The target is ribonuclease VapC, with the sequence: MIVIDSGPLVAAINVRDDHHASCAHLLRSHPGPLLVPATVVTEVCQLVEKRQGSKAEAAFLNSFGNGLVLVDLTNEDLSRMGDLVATYASLPLGAVDASVISIAERLGLSQVATLDRRHFTVVRPRHLDALTLLPGQL

The starting binder has the sequence: MTYYQQLGDLMFRLFELVFKYPDPDDSEAEEREFRRQEAEIVRQFRIVMPLLEANLARRAAGGPPDNNQ

Modelled complex:
């Protein structure tokens, strides 16, 4: 199982993205499931609509249940995200990145797909010494 | 290929199709071709999803996986 941040999804949807090939390869080759936080859904929708239009946004939303798996936030996630955002205010750590970390902790997951290796390298998760960040070397 | 990977390939076929036909106000011929290819991808999702669900149910009961996980 792998938790997917916004960057790899945005890159995967746009064939002309500089990171398209590496992110598309990751998402097609990973044995799955591909877990997408609800916060990430909203952020991807906003970026995809702006950059590619409503057809691409609809295709992304239609991928849920058909290759992407939605993960909802709990009240416990929101509490943990608050702690993370406060602890890492100097980065700053955004709420979407905090939600990815909270979900990885709650589900006991080691793998995160992200293009923001700096933020995810700096943040110390509770359940492991470090997250495995994919794709490996950008 | 696992069933998750097959669903992933279908998902990427949909992304590529939308990239090829990005404008909903394209010609009637282009919109018709988009809808035709979209419907084929959706049909294939409907074939693969029950196979994944059956494989997951089998694994939960302690059975061996089929040839496509």
């Amino acid at each position: 199982m792998i938790v997917i941040d916004s960057g790899p999804l945005v890159a995967a949807i746009n064939v002309r993205d500089d990171h398209h090939a590496s992110c598309a390869h990751l998402l097609r080759s990973h044995p799955g499931p591909l877990l997408v936080p609800a916060t990430v859904v909203t952020e991807v929708c906003q970026l995809v609509e702006k950059r590619q239009g409503s057809k691409a946004e609809a295709a992304f939303l239609n991928s849920f249940g058909n290759g992407l798996v939605l993960v909802d936030l709990t009240n416990e996630d929101l509490s943990r995200m608050g702690d993370l955002v406060a602890t890492y205010a100097s980065l700053p750590l955004g709420a979407v990145d905090a939600s990815v970390i909270s979900i990885a902790e709650r589900l006991g997951l080691s793998q995160v797909a992200t293009l923001d290796r700096r933020h995810f390298t700096v943040v110390r998760p509770r359940h492991l010494d470090a997250l495995t960040l994919l794709p490996g070397q950008l | 290929m696992t069933y998750y990977q097959q669903l992933g390939d279908l998902m990427f076929r949909l992304f590529e199709l939308v990239f090829k036909y990005p404008d909903p106000d394209d010609s009637e011929a282009e919109e018709r071709e988009f809808r035709r290819q979209e419907a084929e991808i959706v049909r294939q999702f409907r074939i693969v999803m029950p196979l994944l669900e059956a494989n997951l149910a089998r694994r939960a009961a302690g059975g061996p996986p089929d040839n496509n996980q």

All structures and outcomes described here are computed predictions, and none has been measured.

The first mutant changes phenylalanine 15 to isoleucine and phenylalanine 19 to glutamine in the binder's first helix, and proline 24 to aspartate in the following loop. Its predicted interaction loses strength against the running best, which is the starting design. Two aromatic rings are removed, but neither binder can be placed reliably on the target, so no contact explains the loss.

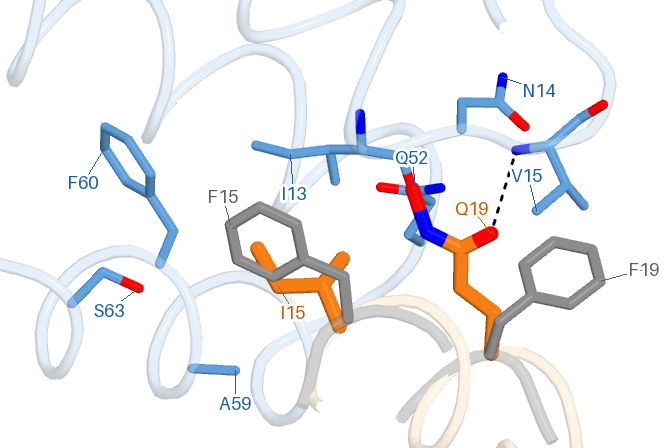
Phenylalanine 19 to glutamine and phenylalanine 15 to isoleucine, with old side chains in gray, new ones in orange, and target Ile13, Asn14, Val15, Gln52, Ala59, Phe60 and Ser63 in blue. Only one of the repeated predictions is pictured each time, with dashes for its possible hydrogen bonds; the text goes by what most predictions agree on, which may be fewer bonds.

Given methionine 11 to glycine in the first helix, the mutant is expected to fall short of the running best in binding. Its position on the target is uncertain. Glycine removes a nonpolar side chain and tends to destabilize helices, and either effect could contribute.

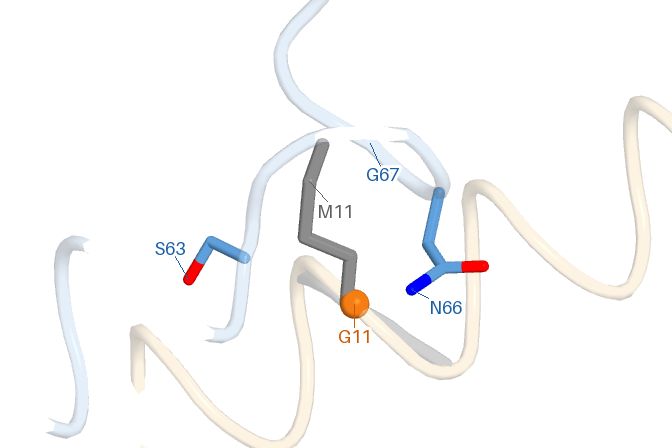
Methionine 11 to glycine, with the old binder overlaid on the new pose, and target Ser63, Asn66 and Gly67.

Changing tyrosine 21 to aspartate, in the binder's loop, is expected to weaken binding. A short acidic side chain replaces an aromatic one, but without a dependable model of the complex the cost cannot be traced to a target residue.

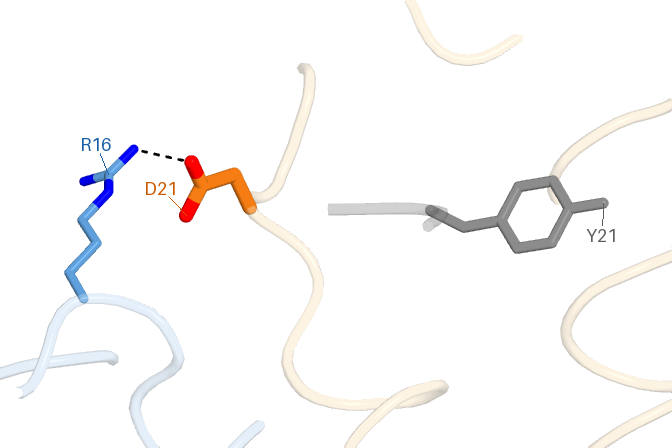
Tyrosine 21 to aspartate, with the old binder overlaid on the new pose, and target Arg16.

If the binder's second helix takes the edit phenylalanine 34 to histidine, the complex is predicted to form less readily. The new ring is smaller and more polar, though the binding geometry is too uncertain to show why that matters.

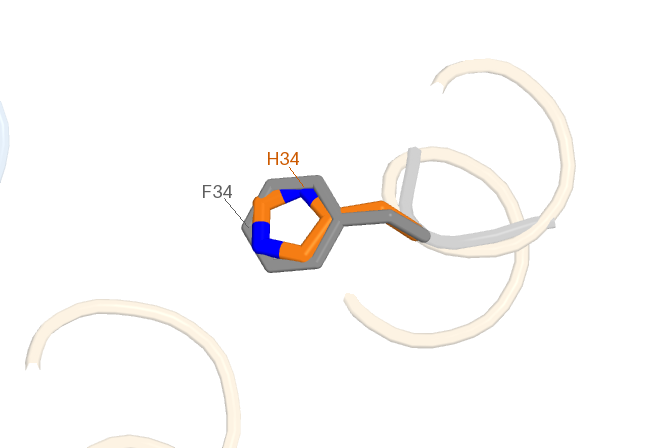
Phenylalanine 34 to histidine, with the old binder overlaid on the new pose and no target residue near enough to draw.

Proline 24 to isoleucine, when placed in the loop of the running best, shifts predicted binding unfavorably. Both mutants lacking this proline fare worse, so its rigidity may be useful, but no reliable contacts support that inference.

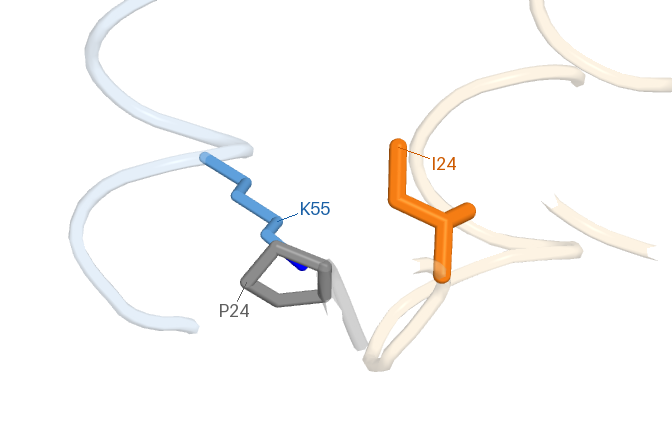
Proline 24 to isoleucine, with the old binder overlaid on the new pose, and target Lys55.

Versus the running best, a mutant combining aspartate 9 to isoleucine, phenylalanine 12 to tyrosine and valine 18 to isoleucine is predicted to bind worse. The first helix loses a charge and gains bulk without finding a definite placement on the target, and the effects of the three edits cannot be separated.

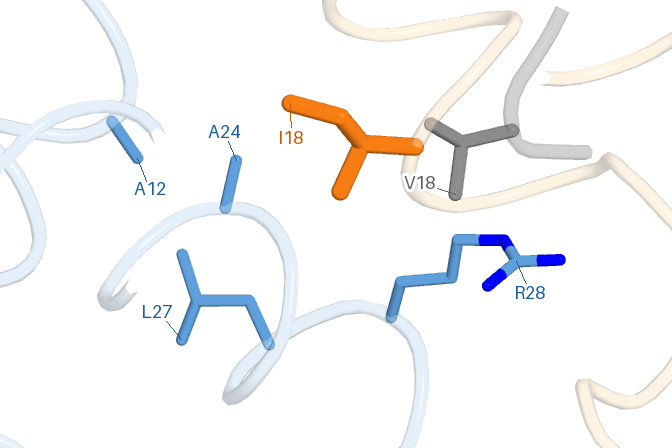
Valine 18 to isoleucine, with the old binder overlaid on the new pose, and target Ala12, Ala24, Leu27 and Arg28.

With aspartate 23 to histidine in the loop, the modelled interaction keeps roughly the strength of the running best. The aspartate has no assignable partner, and the histidine only grazes target Lys55, apparently too lightly to matter. The edit is not carried forward.

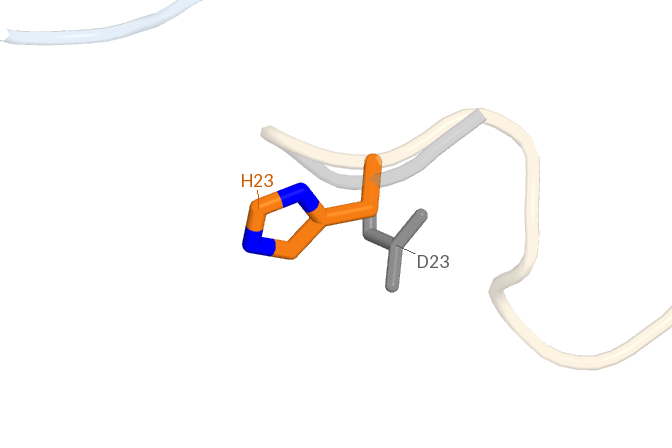
Aspartate 23 to histidine, with no target residue near enough to draw.

Given methionine 11 to tyrosine, phenylalanine 12 to isoleucine and glutamate 16 to tyrosine, the mutant is expected to bind less well than the running best. These edits redistribute aromatic bulk along the first helix. The complex remains unresolved, so the loss cannot be assigned to any one of them.

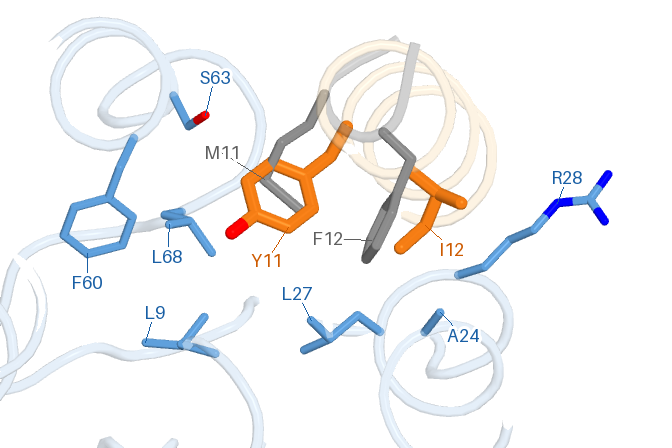
Methionine 11 to tyrosine and phenylalanine 12 to isoleucine, with target Leu9, Ala24, Leu27, Arg28, Phe60, Ser63 and Leu68.

Changing valine 18 to tyrosine, late in the first helix, is expected to weaken binding. Both larger side chains tried here occur in poorer mutants, which may indicate limited room, although there are no trustworthy contacts to confirm it. The starting design remains the running best.

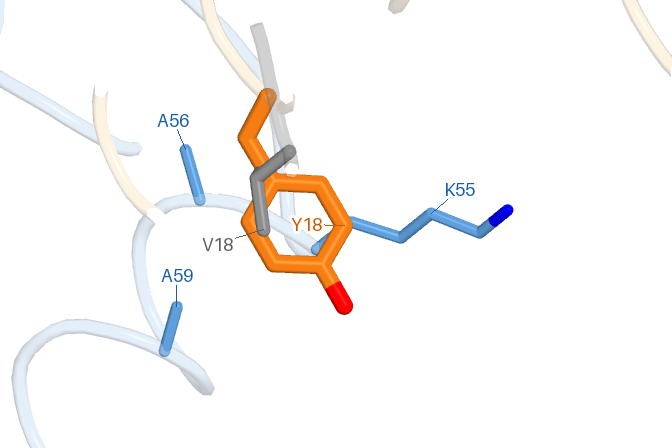
Valine 18 to tyrosine, with target Lys55, Ala56 and Ala59.

If the second helix takes the edit phenylalanine 45 to glutamine, the complex is predicted to form more readily. The binder now adopts a defined position, with its Gln45 resting against Asn66 in a target loop. A flexible amide plausibly suits this polar neighbor better than a large hydrophobic ring does. This mutant becomes the running best.

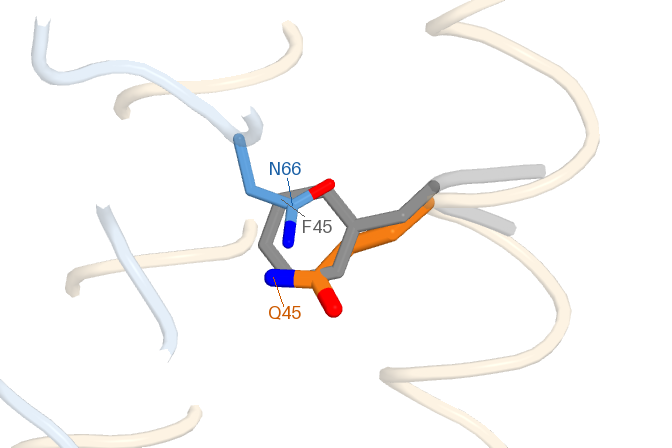
Phenylalanine 45 to glutamine, with target Asn66.

Phenylalanine 19 to glutamine, tyrosine 21 to aspartate and glutamine 45 to threonine, when placed together in the running best, shift predicted binding sharply for the worse. Before the edits, binder Phe19 lies against target Val15 and Arg16, binder Tyr21 makes a backbone hydrogen bond to target Lys55, and binder Gln45 meets target Asn66. Afterward the binder has no reliable placement, perhaps because separate points of attachment are disturbed at once.

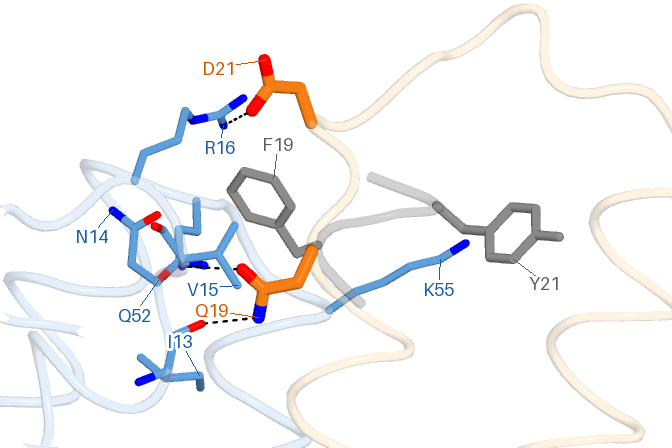
Phenylalanine 19 to glutamine and tyrosine 21 to aspartate, with target Ile13, Asn14, Val15, Arg16, Gln52 and Lys55.

Versus the running best, the mutant with glutamate 31 to tryptophan is predicted to bind worse. Glu31, in the binder's second helix, forms a salt bridge with target Lys55, whereas the mutant's position is uncertain. Either the loss of this charge pairing or the bulk of the indole ring could be responsible.

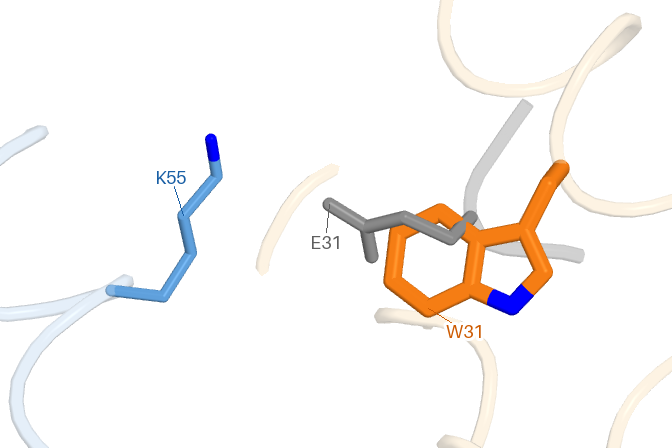
Glutamate 31 to tryptophan, with target Lys55.

With valine 18 to leucine, phenylalanine 19 to glutamine and glutamine 45 to methionine, the modelled interaction loses much strength against the running best. Binder Val18 originally fits against Lys55, Ala56 and Ala59 on a target helix, where a longer leucine may sit poorly. The other edits remove the ring beside target Val15 and Arg16 and the amide beside target Asn66. No dependable complex remains, and no single cause is isolated.

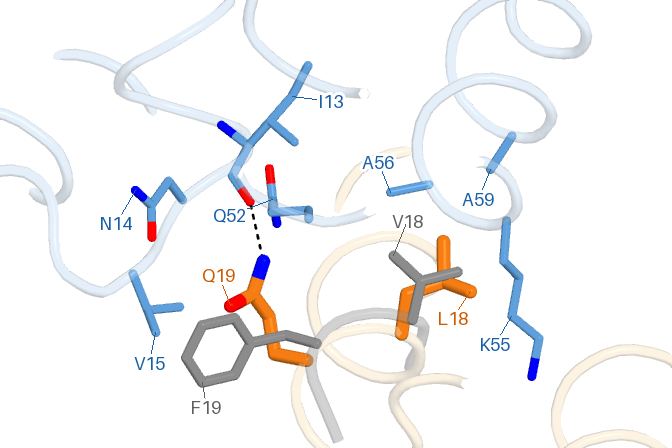
Phenylalanine 19 to glutamine and valine 18 to leucine, with target Ile13, Asn14, Val15, Gln52, Lys55, Ala56 and Ala59.

Given proline 50 to alanine in the second helix, the mutant is expected to roughly equal the running best in binding. Alanine generally suits a helix better, but neither residue keeps a lasting contact with the target. Binder Val18 loses touch with target Ala59 at no evident cost. The edit is not retained.

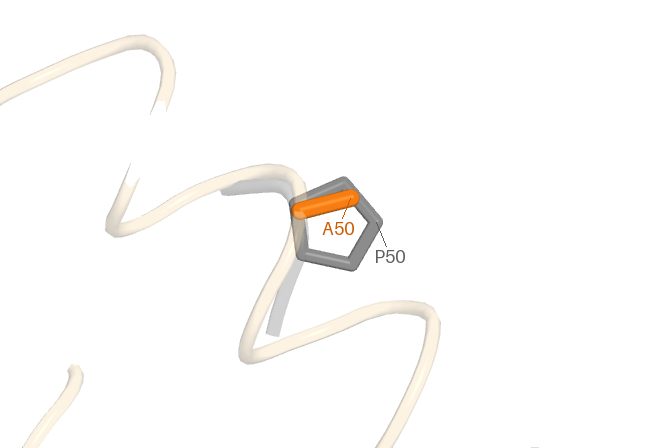
Proline 50 to alanine, with no target residue near enough to draw.

Changing threonine 2 to isoleucine, leucine 14 to phenylalanine and phenylalanine 19 to glycine is expected to weaken binding greatly. In the running best, Thr2 near the binder's amino terminus just brushes target Pro31, while Leu14 in its first helix meets target Ala59. The mutant cannot be positioned with confidence. Every mutant that replaces binder Phe19 fares worse, suggesting that its packing against target Val15 and Arg16 matters, although it is never edited alone.

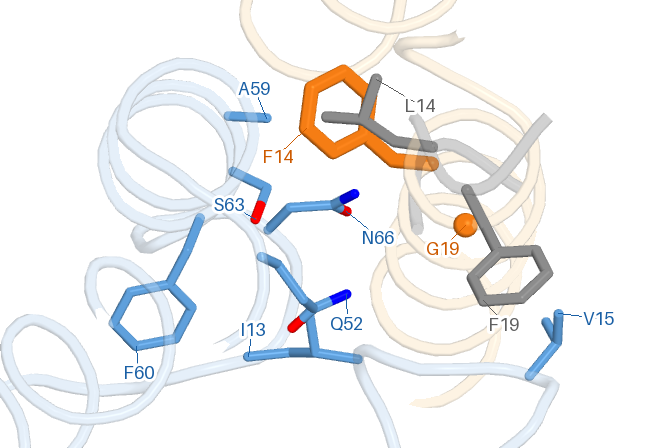
Phenylalanine 19 to glycine and leucine 14 to phenylalanine, with target Ile13, Val15, Gln52, Ala59, Phe60, Ser63 and Asn66.

If the first helix takes the edit phenylalanine 12 to isoleucine, the complex is predicted to form far more readily. The phenylalanine contacts target Ala12, Ala24, Leu27 and Arg28, and the isoleucine keeps all of these but Ala12. Around it, binder Met11 now reaches target Leu27, binder Phe15 reaches target Ala12, and binder Glu16 reaches target Val15, although binder Val18 parts from target Ala59. The smaller, still hydrophobic side chain seems to let its neighbors settle against the target. The same edit appears in an earlier, poorer mutant, where the accompanying tyrosines or the absence of binder Gln45 may mask its value. Here it is carried into the running best.

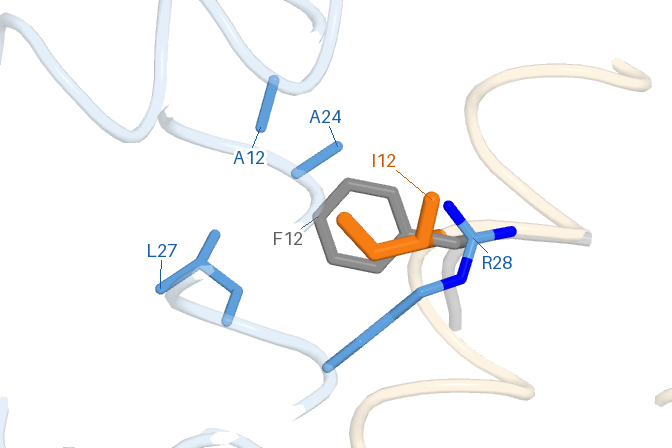
Phenylalanine 12 to isoleucine, with target Ala12, Ala24, Leu27 and Arg28.

Phenylalanine 15 to tryptophan, aspartate 23 to glutamate and methionine 49 to arginine, when placed in the running best, shift predicted binding favorably. Binder Trp15 keeps the phenylalanine's contacts with target Ala12, Ile13, Ala59 and Phe60, extends to Leu9, Leu27, Ser63 and Leu68, and hydrogen bonds to Ser63. An indole appears well matched to this broad hydrophobic patch with a hydroxyl group nearby. In the second helix, binder Arg49 exchanges the methionine's packing against target Gly65 for a hydrogen bond to target Asn66.

In the loop, the faint contact of binder Asp23 with target Lys55 gives way to a glutamate with no persistent partner. Elsewhere, binder Met11 gains target Gly67, binder Leu14 leaves target Ala59, and binder Glu31 loses its salt bridge, which therefore seems dispensable here. The tryptophan is a plausible contributor, but the gain belongs to the three edits jointly, and all are carried forward.

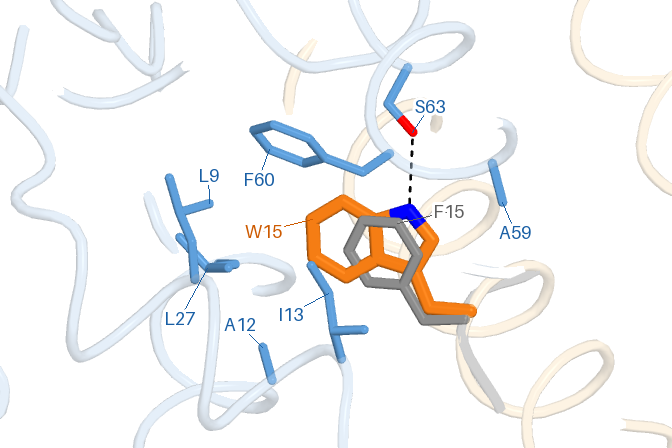
Phenylalanine 15 to tryptophan, with target Leu9, Ala12, Ile13, Leu27, Ala59, Phe60 and Ser63.

Versus the running best, the mutant with leucine 7 to threonine is predicted to bind worse. Leu7, early in the binder's first helix, lies against target Asn66, whereas the shorter threonine only skims Asn66 and Gly67. Binder Tyr4 and Leu56 gain contacts with target Pro31 and Pro33, respectively, but binder Gln5 loses target Pro31 and binder Trp15 loses target Leu9. The leucine's reach may thus help to seat the helix, and the edit is not kept.

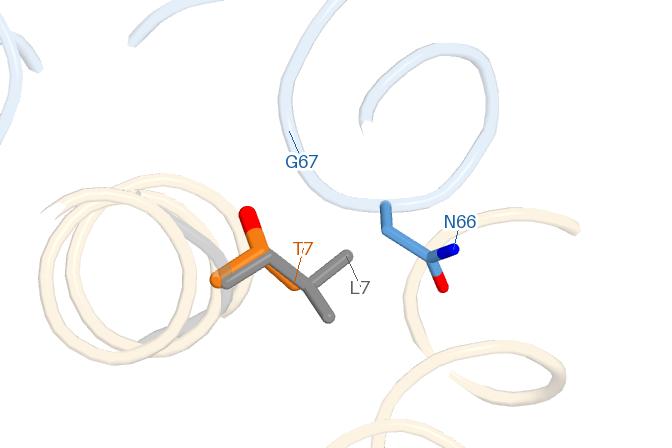
Leucine 7 to threonine, with target Asn66 and Gly67.

The best design overall carries phenylalanine 12 to isoleucine, phenylalanine 15 to tryptophan, aspartate 23 to glutamate, phenylalanine 45 to glutamine and methionine 49 to arginine. It is predicted to bind far better than the starting design, through a confidently modelled interface. Its sequence is: MTYYQQLGDLMIRLWELVFKYPEPDDSEAEEREFRRQEAEIVRQQRIVRPLLEANLARRAAGGPPDNNQ

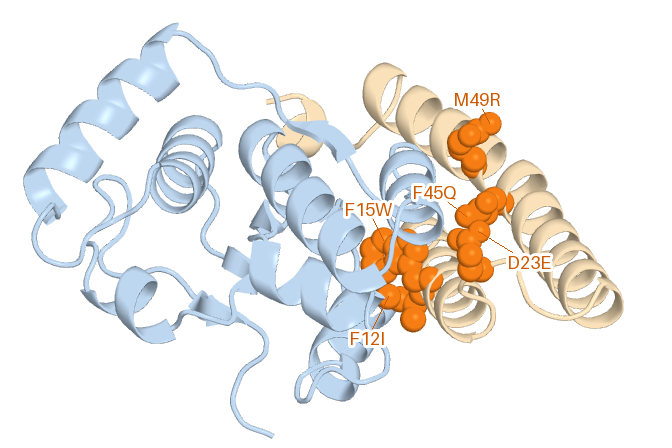
The whole final complex, with the target in pale blue, the binder in pale orange, and side chains that differ from the start as orange spheres.

The predictions favor a binder whose first helix presents a closely fitted hydrophobic face to VapC. At its center, tryptophan at position 15 covers the nonpolar patch and hydrogen bonds to target Ser63, flanked by a flexible methionine at 11 and by isoleucine, strongly preferred to phenylalanine, at 12. Leucine at 7, a compact valine at 18 and an aromatic ring at 19 extend this face. Polar contacts surround it, though their individual worth is untested: binder Asp9 and Glu16 form salt bridges with target Arg28, and hydrogen bonds join binder Glu16 to target His20 and binder Gln5 to the backbone of target Ser29. Near target Lys55, the predictions favor keeping binder Tyr21 and Phe34, and beside target Asn66 they favor polar side chains, with glutamine at 45 and possibly arginine at 49.

The predictions disfavor phenylalanine at binder positions 12 and 45, tyrosine at 18 and tryptophan at 31, so added aromatic bulk is no general advantage. They also weigh against shortening the side chains at 7 and 11, replacing the proline at 24 and, on the evidence of combined edits only, giving up the ring at 19.